Researcher: A leucine on the target, a Streptococcus bacteriocin immunity protein, lies against two helices of our 92-residue minibinder.

The target is: MNKEDLTLALVKAKIDPEVKKNPELLALIEEPLAELKKDRPVNLISAKFNRSLTVYLLGHQLKVPQIVIDLHKLMAAEAAAYEGRAFSSIMLGSILGGGGK

The starting binder is: SKKKLIRLLKKLIKVVKAYKSPKQAIDVLKEINKEAKKKLSKKAADALMDLIQFGVSVLLDRINKGIPDKPLTPEEQQQFQQYIQKALKALQ

Predicted complex (target, then binder):
Amino acid sequence: MNKEDLTLALVKAKIDPEVKKNPELLALIEEPLAELKKDRPVNLISAKFNRSLTVYLLGHQLKVPQIVIDLHKLMAAEAAAYEGRAFSSIMLGSILGGGGK
Amino acid sequence: SKKKLIRLLKKLIKVVKAYKSPKQAIDVLKEINKEAKKKLSKKAADALMDLIQFGVSVLLDRINKGIPDKPLTPEEQQQFQQYIQKALKALQ
Repeated sequence: MNKEDLTLALVKAKIDPEVKKNPELLALIEEPLAELKKDRPVNLISAKFNRSLTVYLLGHQLKVPQIVIDLHKLMAAEAAAYEGRAFSSIMLGSILGGGGK
Repeated sequence: SKKKLIRLLKKLIKVVKAYKSPKQAIDVLKEINKEAKKKLSKKAADALMDLIQFGVSVLLDRINKGIPDKPLTPEEQQQFQQYIQKALKALQ
């Protein structure tokens, strides 16, 4: 996923009606947007955001707007590509699928 | 503290094995995250964060598919146990 795709995903989440009325979620989304303006690596931004979003999700019993679930799924895939092998959605797929890993 | 984290990880083993709904798993992961904010080695902190991120991903996937209460697959059980054991080892 490139910078433009990540920016679009974050802006789309930012304007979602359920997100717009939630200052905590807006603040969480503004952090990666600010880092993108500084040209930080997309994978690093995604990994940091995924960690912050995971903590938010736990605090809210995973009861969040659908756009946030979609965003977490997207960030988890990108973070796995950056942080290597301790955690990834690819890891779940690799264990189930087996193939070329 | 390490002792409390070890108790919580052992509790998570039981909750994952007897999985009936996301609530108990969420509560234990939330407690683990709270305890993990205290001073820990980098190895332990990373292993706990990896476990939390994995657990949240599995639970979110179930919620998104509309099957939050479906028993965990053998593969999900094995992955949970691997993350839990890595975290336990890192706390030694």

Modeller: That is target L58. Every structure and binding effect here is computed, not measured.

Researcher: Binder I26 touches target Q61 and L62; I52 grazes target T54 and L58. I claim I26→V + I52→V improves predicted binding. Agree?

Modeller: Agreed, and both carry forward. V26 keeps its partners and adds target L58, which binder K30 and N33 also reach as L29 withdraws. Smaller side chains may let the helices settle differently.

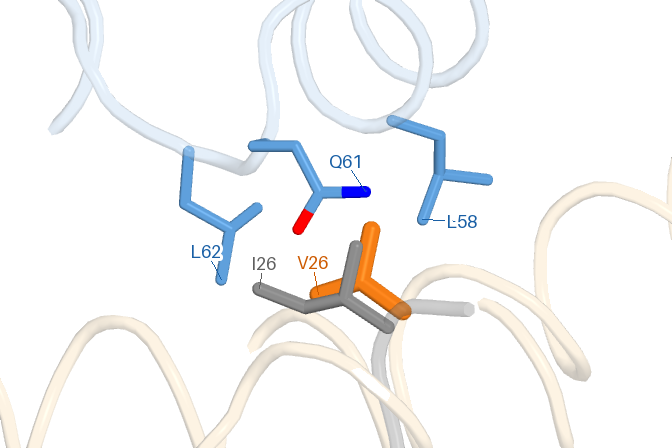
I26→V beside target L58, Q61 and L62, with the old side chain gray, the new orange and target residues blue. Each close-up shows one of several predicted models, with close polar atoms joined by dashes; some don't hold up in repeat predictions, and the text doesn't count them.

Researcher: Binder D46 skims target R85, and V52 skims target T54 and L58. What does D46→T + V52→D do to affinity?

Modeller: Predicted affinity falls sharply. T46 has no steady partner, and D52 meets target L58, probably a poor setting for charge. The binder shifts, losing its D27 hydrogen bond to target Q61.

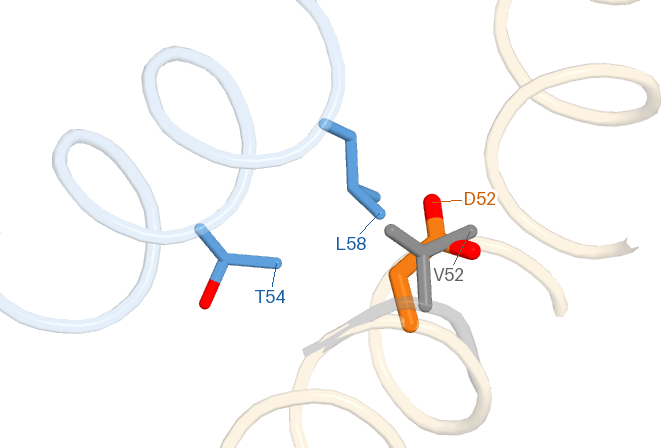
V52→D beside target T54 and L58.

Researcher: Binder Q24 has no steady partner; N33 touches target L58. Before I order Q24→E + N33→R, does it hurt?

Modeller: No, it is predicted to help, and becomes the best design so far. E24 stays free, while R33 spans target V55 and L58. Arginine's reach may explain this, though neither mutation is isolated.

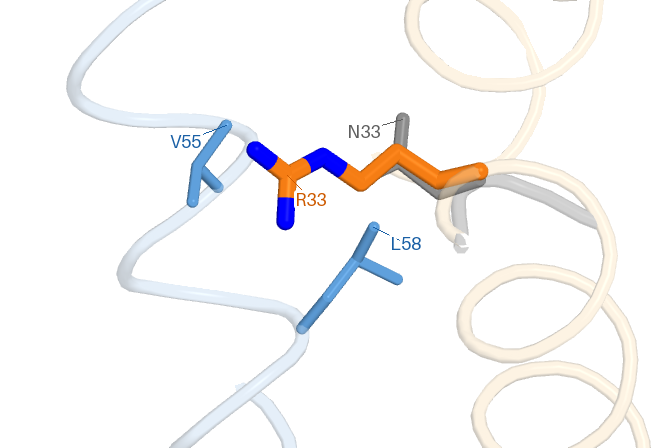
N33→R beside target V55 and L58.

Researcher: Binder R33 covers that pair, and L60 contacts target L57, I69 and H72. Would you agree R33→I + L60→T binds better?

Modeller: No, it is predicted to bind far worse. I33 loses target V55; T60 trades target I69 and H72 for L62, and the binder moves. Both replacements may be too short.

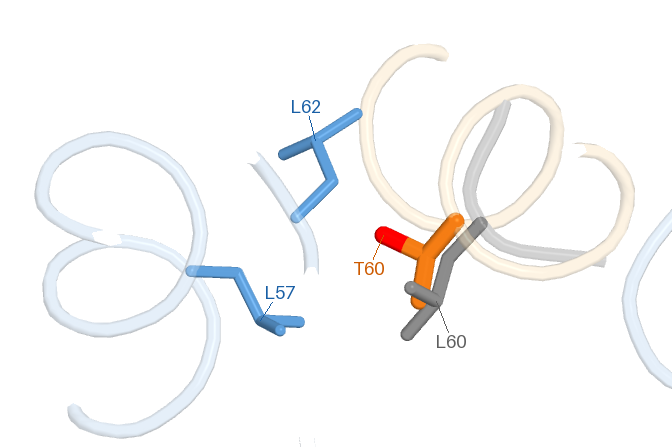
L60→T beside target L57 and L62.

Researcher: Binder K30 touches target L58, L59 touches target L62, and L60 has its three partners. How does K30→L + L59→F + L60→M affect affinity?

Modeller: Modelled affinity drops steeply. L30 and F59 keep those partners, but M60 exchanges target H72 for L62, and binder V26 leaves target L58. Shape seems to matter beyond hydrophobicity.

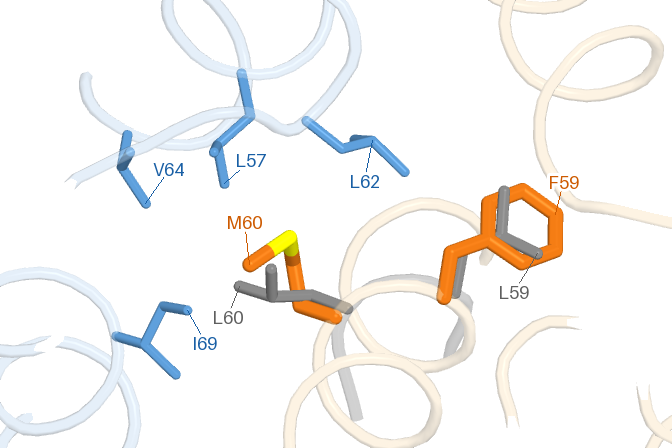
L60→M and L59→F beside target L57, L62, V64 and I69.

Researcher: Binder L29 grazes target L58, R33 covers target V55 and L58, and Q53 meets target T54. Would L29→R + R33→D + Q53→S hurt?

Modeller: Yes, predicted binding suffers badly. No reliable arrangement emerges, so contacts cannot explain it. New charges near nonpolar target residues are one possibility.

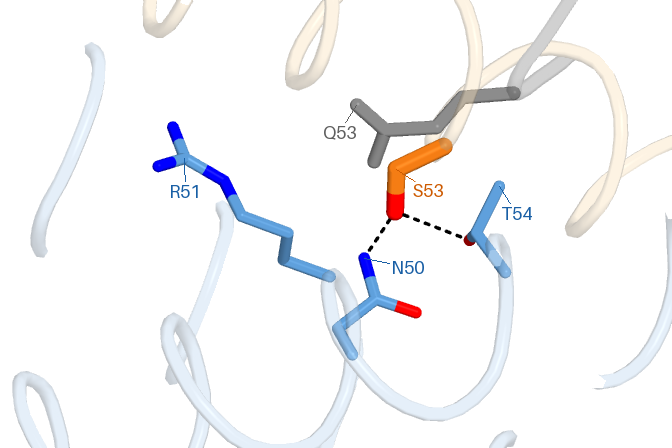
Q53→S beside target N50, R51 and T54.

Researcher: Binder L29 and Q53 sit as before; D50 lacks a steady partner. My claim: L29→I + D50→Y + Q53→N binds better.

Modeller: The prediction is far worse. I29 meets target L58, Y50 reaches target E83 and F87, and N53 hydrogen-bonds to target T54. But the binder shifts, and its V26 and D27 lose target L58 and Q61. Losing that helix 2 grip may outweigh the gains.

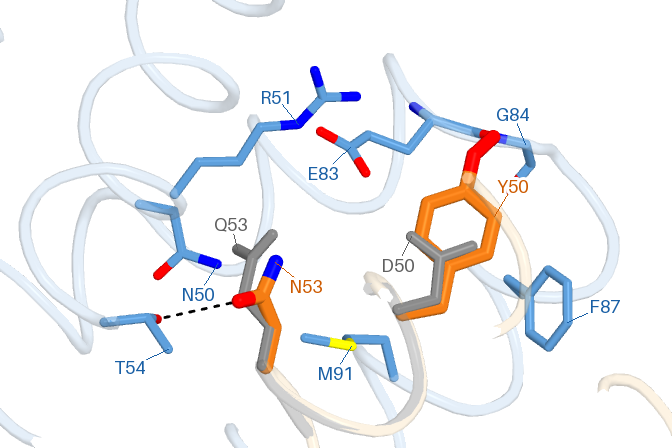
D50→Y and Q53→N beside target T54, E83 and F87.

Researcher: Binder K30 rests on target L58 and I63 on target L62, while Y83 currently has no steady contact. What does K30→V + I63→V + Y83→K do?

Modeller: It greatly lowers computed affinity. V30 keeps its partner and K83 has none, but V63 scarcely reaches target L62, and the helix 2 grip goes. Valine may be too short at 63.

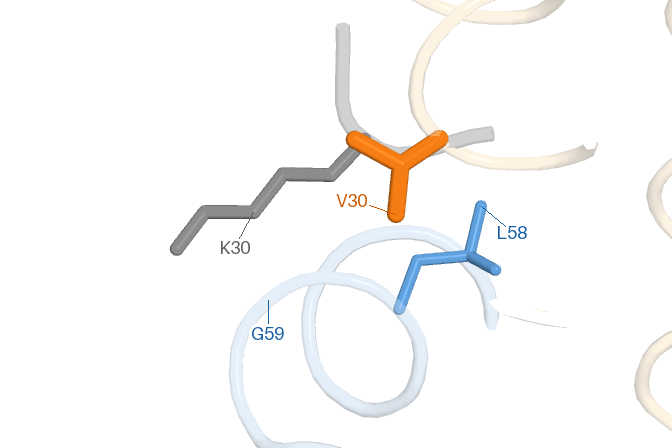
K30→V beside target L58 and G59.

Researcher: Binder V26 touches target L58, Q61 and L62; S57 brushes target H72. Is V26→E + S57→N harmful?

Modeller: Yes, predicted binding weakens. The binder shifts and gains polar contacts, including an N57 hydrogen bond to target H72, but L60 loses that histidine and E26 loses target L58. Charge probably fits poorly between the target's leucines.

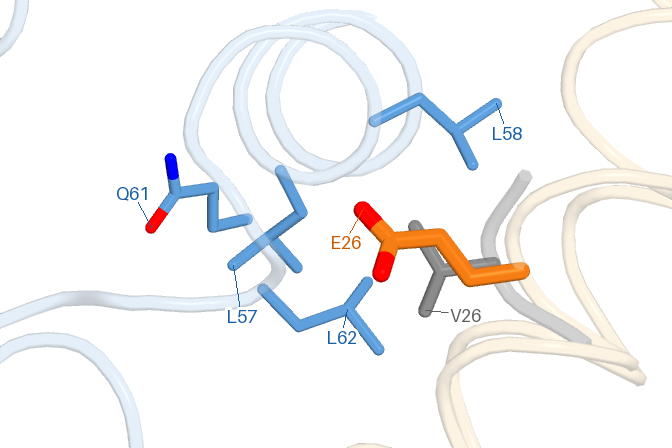
V26→E beside target L57, L58, Q61 and L62.

Researcher: With binder S57 brushing target H72 and Y83 unengaged, I claim S57→T + Y83→W binds better. Agree?

Modeller: Disagree; the prediction is about equal. T57 rests against target H72 and W83 grazes target S88, apparently adding too little to matter.

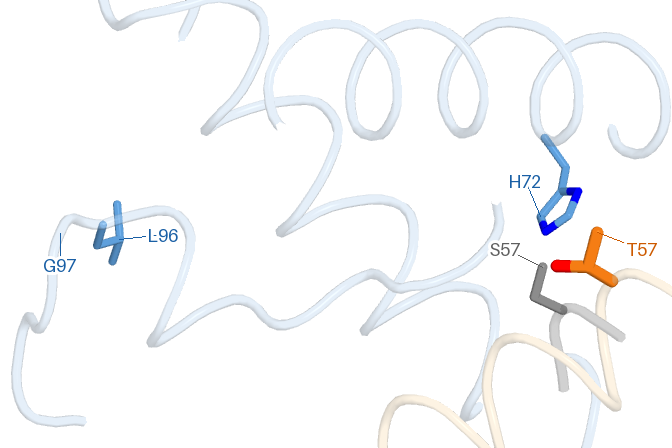
S57→T beside target H72, L96 and G97.

Researcher: Binder V56 sits against target T54, L57 and L58, and L59 against target L62. What happens with V56→L + L59→R?

Modeller: Expected affinity plunges, and the mutant cannot be placed with confidence. Extra bulk and charge may disrupt this nonpolar patch, but there are no contacts to confirm it.

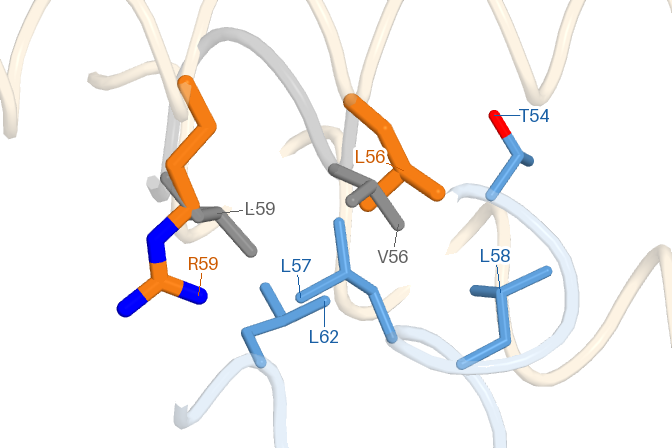
V56→L and L59→R beside target T54, L57, L58 and L62.

Researcher: Binder V52 skims target T54 and L58, and S57 target H72; N64 hydrogen-bonds to target Q66 and touches I69. Before I order V52→T + S57→N + N64→S, does it hurt?

Modeller: Yes, severely, in the prediction. T52 still only skims, while N57 and S64 hydrogen-bond to target H72 and K73 respectively. The binder shifts and loses its helix 2 grip, which these bonds seemingly cannot replace.

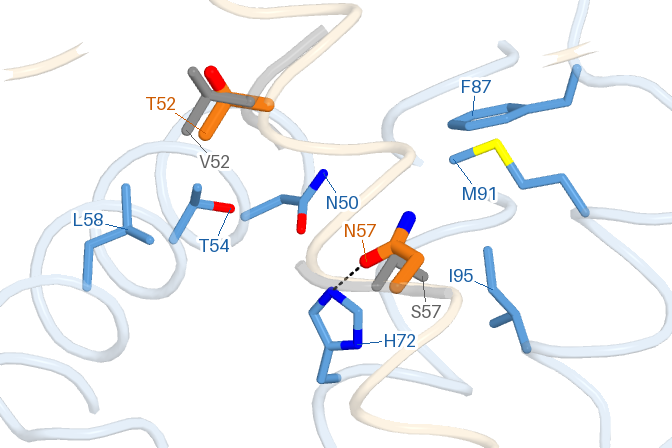
S57→N and V52→T beside target T54, L58 and H72.

Researcher: Binder K30 touches target L58, which V52 only grazes. I say K30→R + V52→L is better.

Modeller: Predicted binding is about level. Both replacements contact target L58, and binder F54 gains target I90 and M91, but R33 loses the leucine. The changes may cancel.

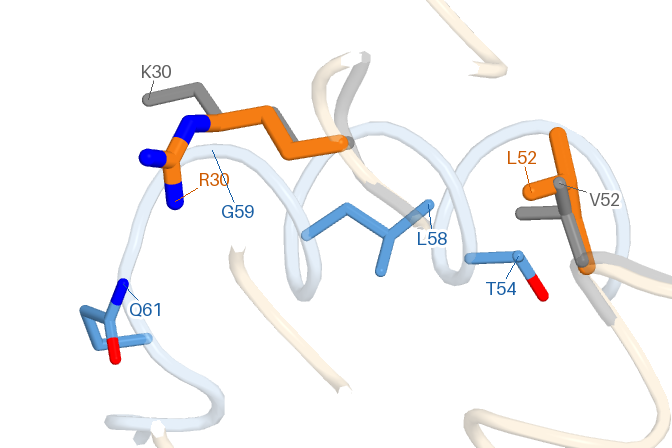
K30→R and V52→L beside target T54, L58, G59 and Q61.

Researcher: Binder D50 is unengaged, and S57 skims target H72. What does D50→N + S57→L do?

Modeller: It sharply lowers predicted affinity. The asparagine grazes target R51, and the leucine contacts target H72, F87 and M91, yet the helix 2 grip disappears. Bulk at 57 may pry it loose.

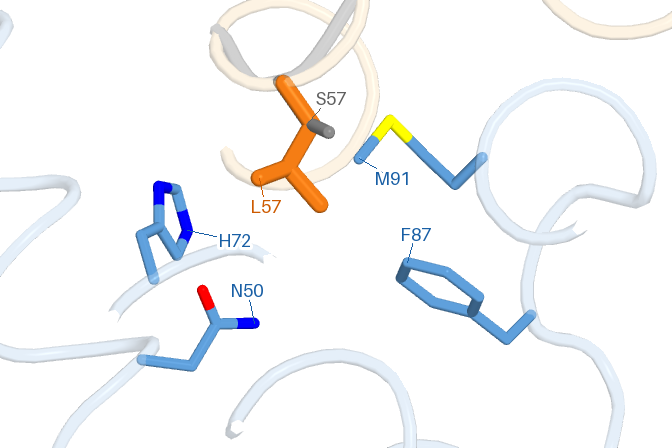
S57→L beside target H72, F87 and M91.

Researcher: Binder D50 is free, while L60 meets target L57, I69 and H72. Would D50→L + L60→Y hurt?

Modeller: Yes, modelled binding declines. L50 finds no partner. Y60 contacts target L57, L62 and V64 and hydrogen-bonds to H72, but loses I69. Its ring may cause the accompanying shift and loss of the helix 2 grip.

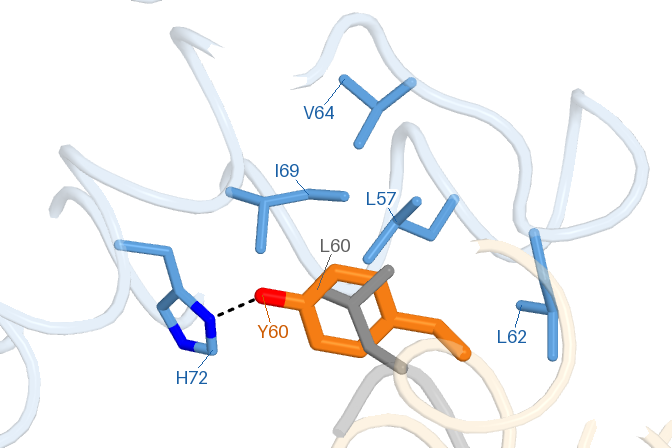
L60→Y beside target L57, L62, V64, I69 and H72.

Researcher: Binder D27 hydrogen-bonds to target Q61; D50 is free. Agree that D27→E + D50→E binds better?

Modeller: No, predicted affinity holds steady. E27 keeps the bond and E50 stays free, so the extra length appears harmless.

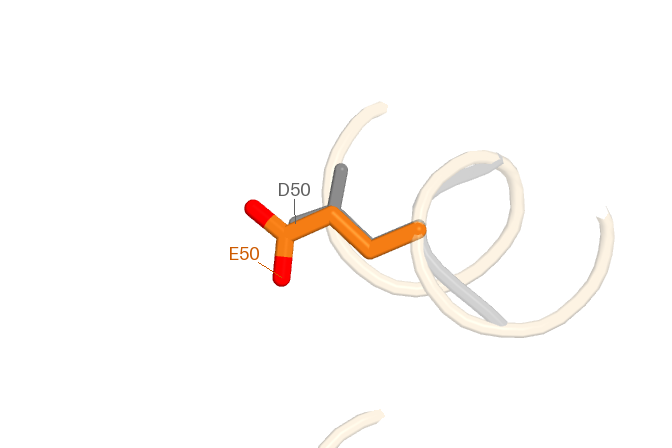
D50→E, with no target residue near enough to draw.

Researcher: Binder Q53 touches target T54; V58 and Y83 lack steady partners. What does Q53→I + V58→L + Y83→F do?

Modeller: It raises predicted affinity, and all three carry forward. I53 keeps target T54, the new leucine grazes target S94, and F83 meets target F87 and I90. The binder shifts, bringing its F54 onto target I90 and M91. Broader nonpolar packing probably helps, though no single mutation can take credit.

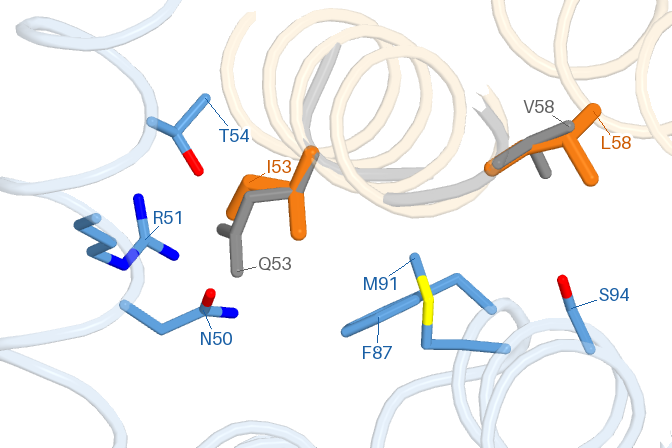
Q53→I and V58→L beside target T54, F87, M91 and S94.

Researcher: Which design is best overall?

Modeller: That mutant, predicted to bind far better than the start, with a confidently modelled interface. It carries Q24→E + I26→V + N33→R + I52→V + Q53→I + V58→L + Y83→F.

Its sequence is: SKKKLIRLLKKLIKVVKAYKSPKEAVDVLKEIRKEAKKKLSKKAADALMDLVIFGVSLLLDRINKGIPDKPLTPEEQQQFQQFIQKALKALQ

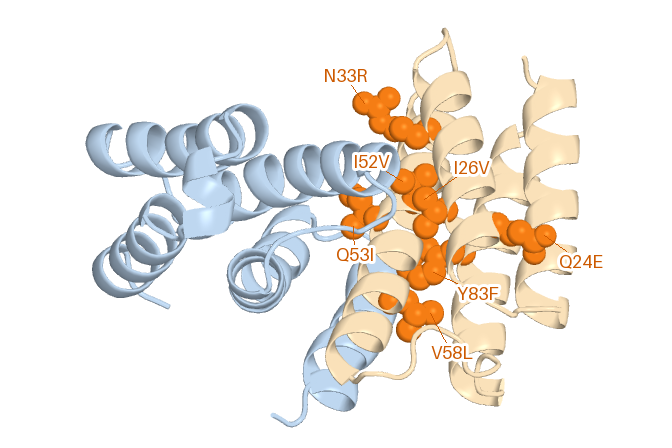
The final complex, target pale blue and binder pale orange, with side chains changed from the start as orange spheres.

Researcher: What does this target want from a binder?

Modeller: The predictions favor close-fitting nonpolar cover for target L57, L58 and L62. On binder helix 2, that means compact V26 and long-chained K30 and R33, with aspartate or glutamate at 27 bonding to target Q61. On helix 3, they favor aliphatic I53, V56, L59, L60 and I63, with N64 bonding to target Q66. Aromatic binder F54 and F83 cover a second patch, target F87, I90 and M91.

Because mutations come in groups, the cautions are inferences: avoid acidic residues at binder 26, 33 and 52, positive charge at 29 and 59, bulk at 56 and 57, and replacing L60. New contacts that cost the helix 2 grip consistently accompany weaker predicted binding.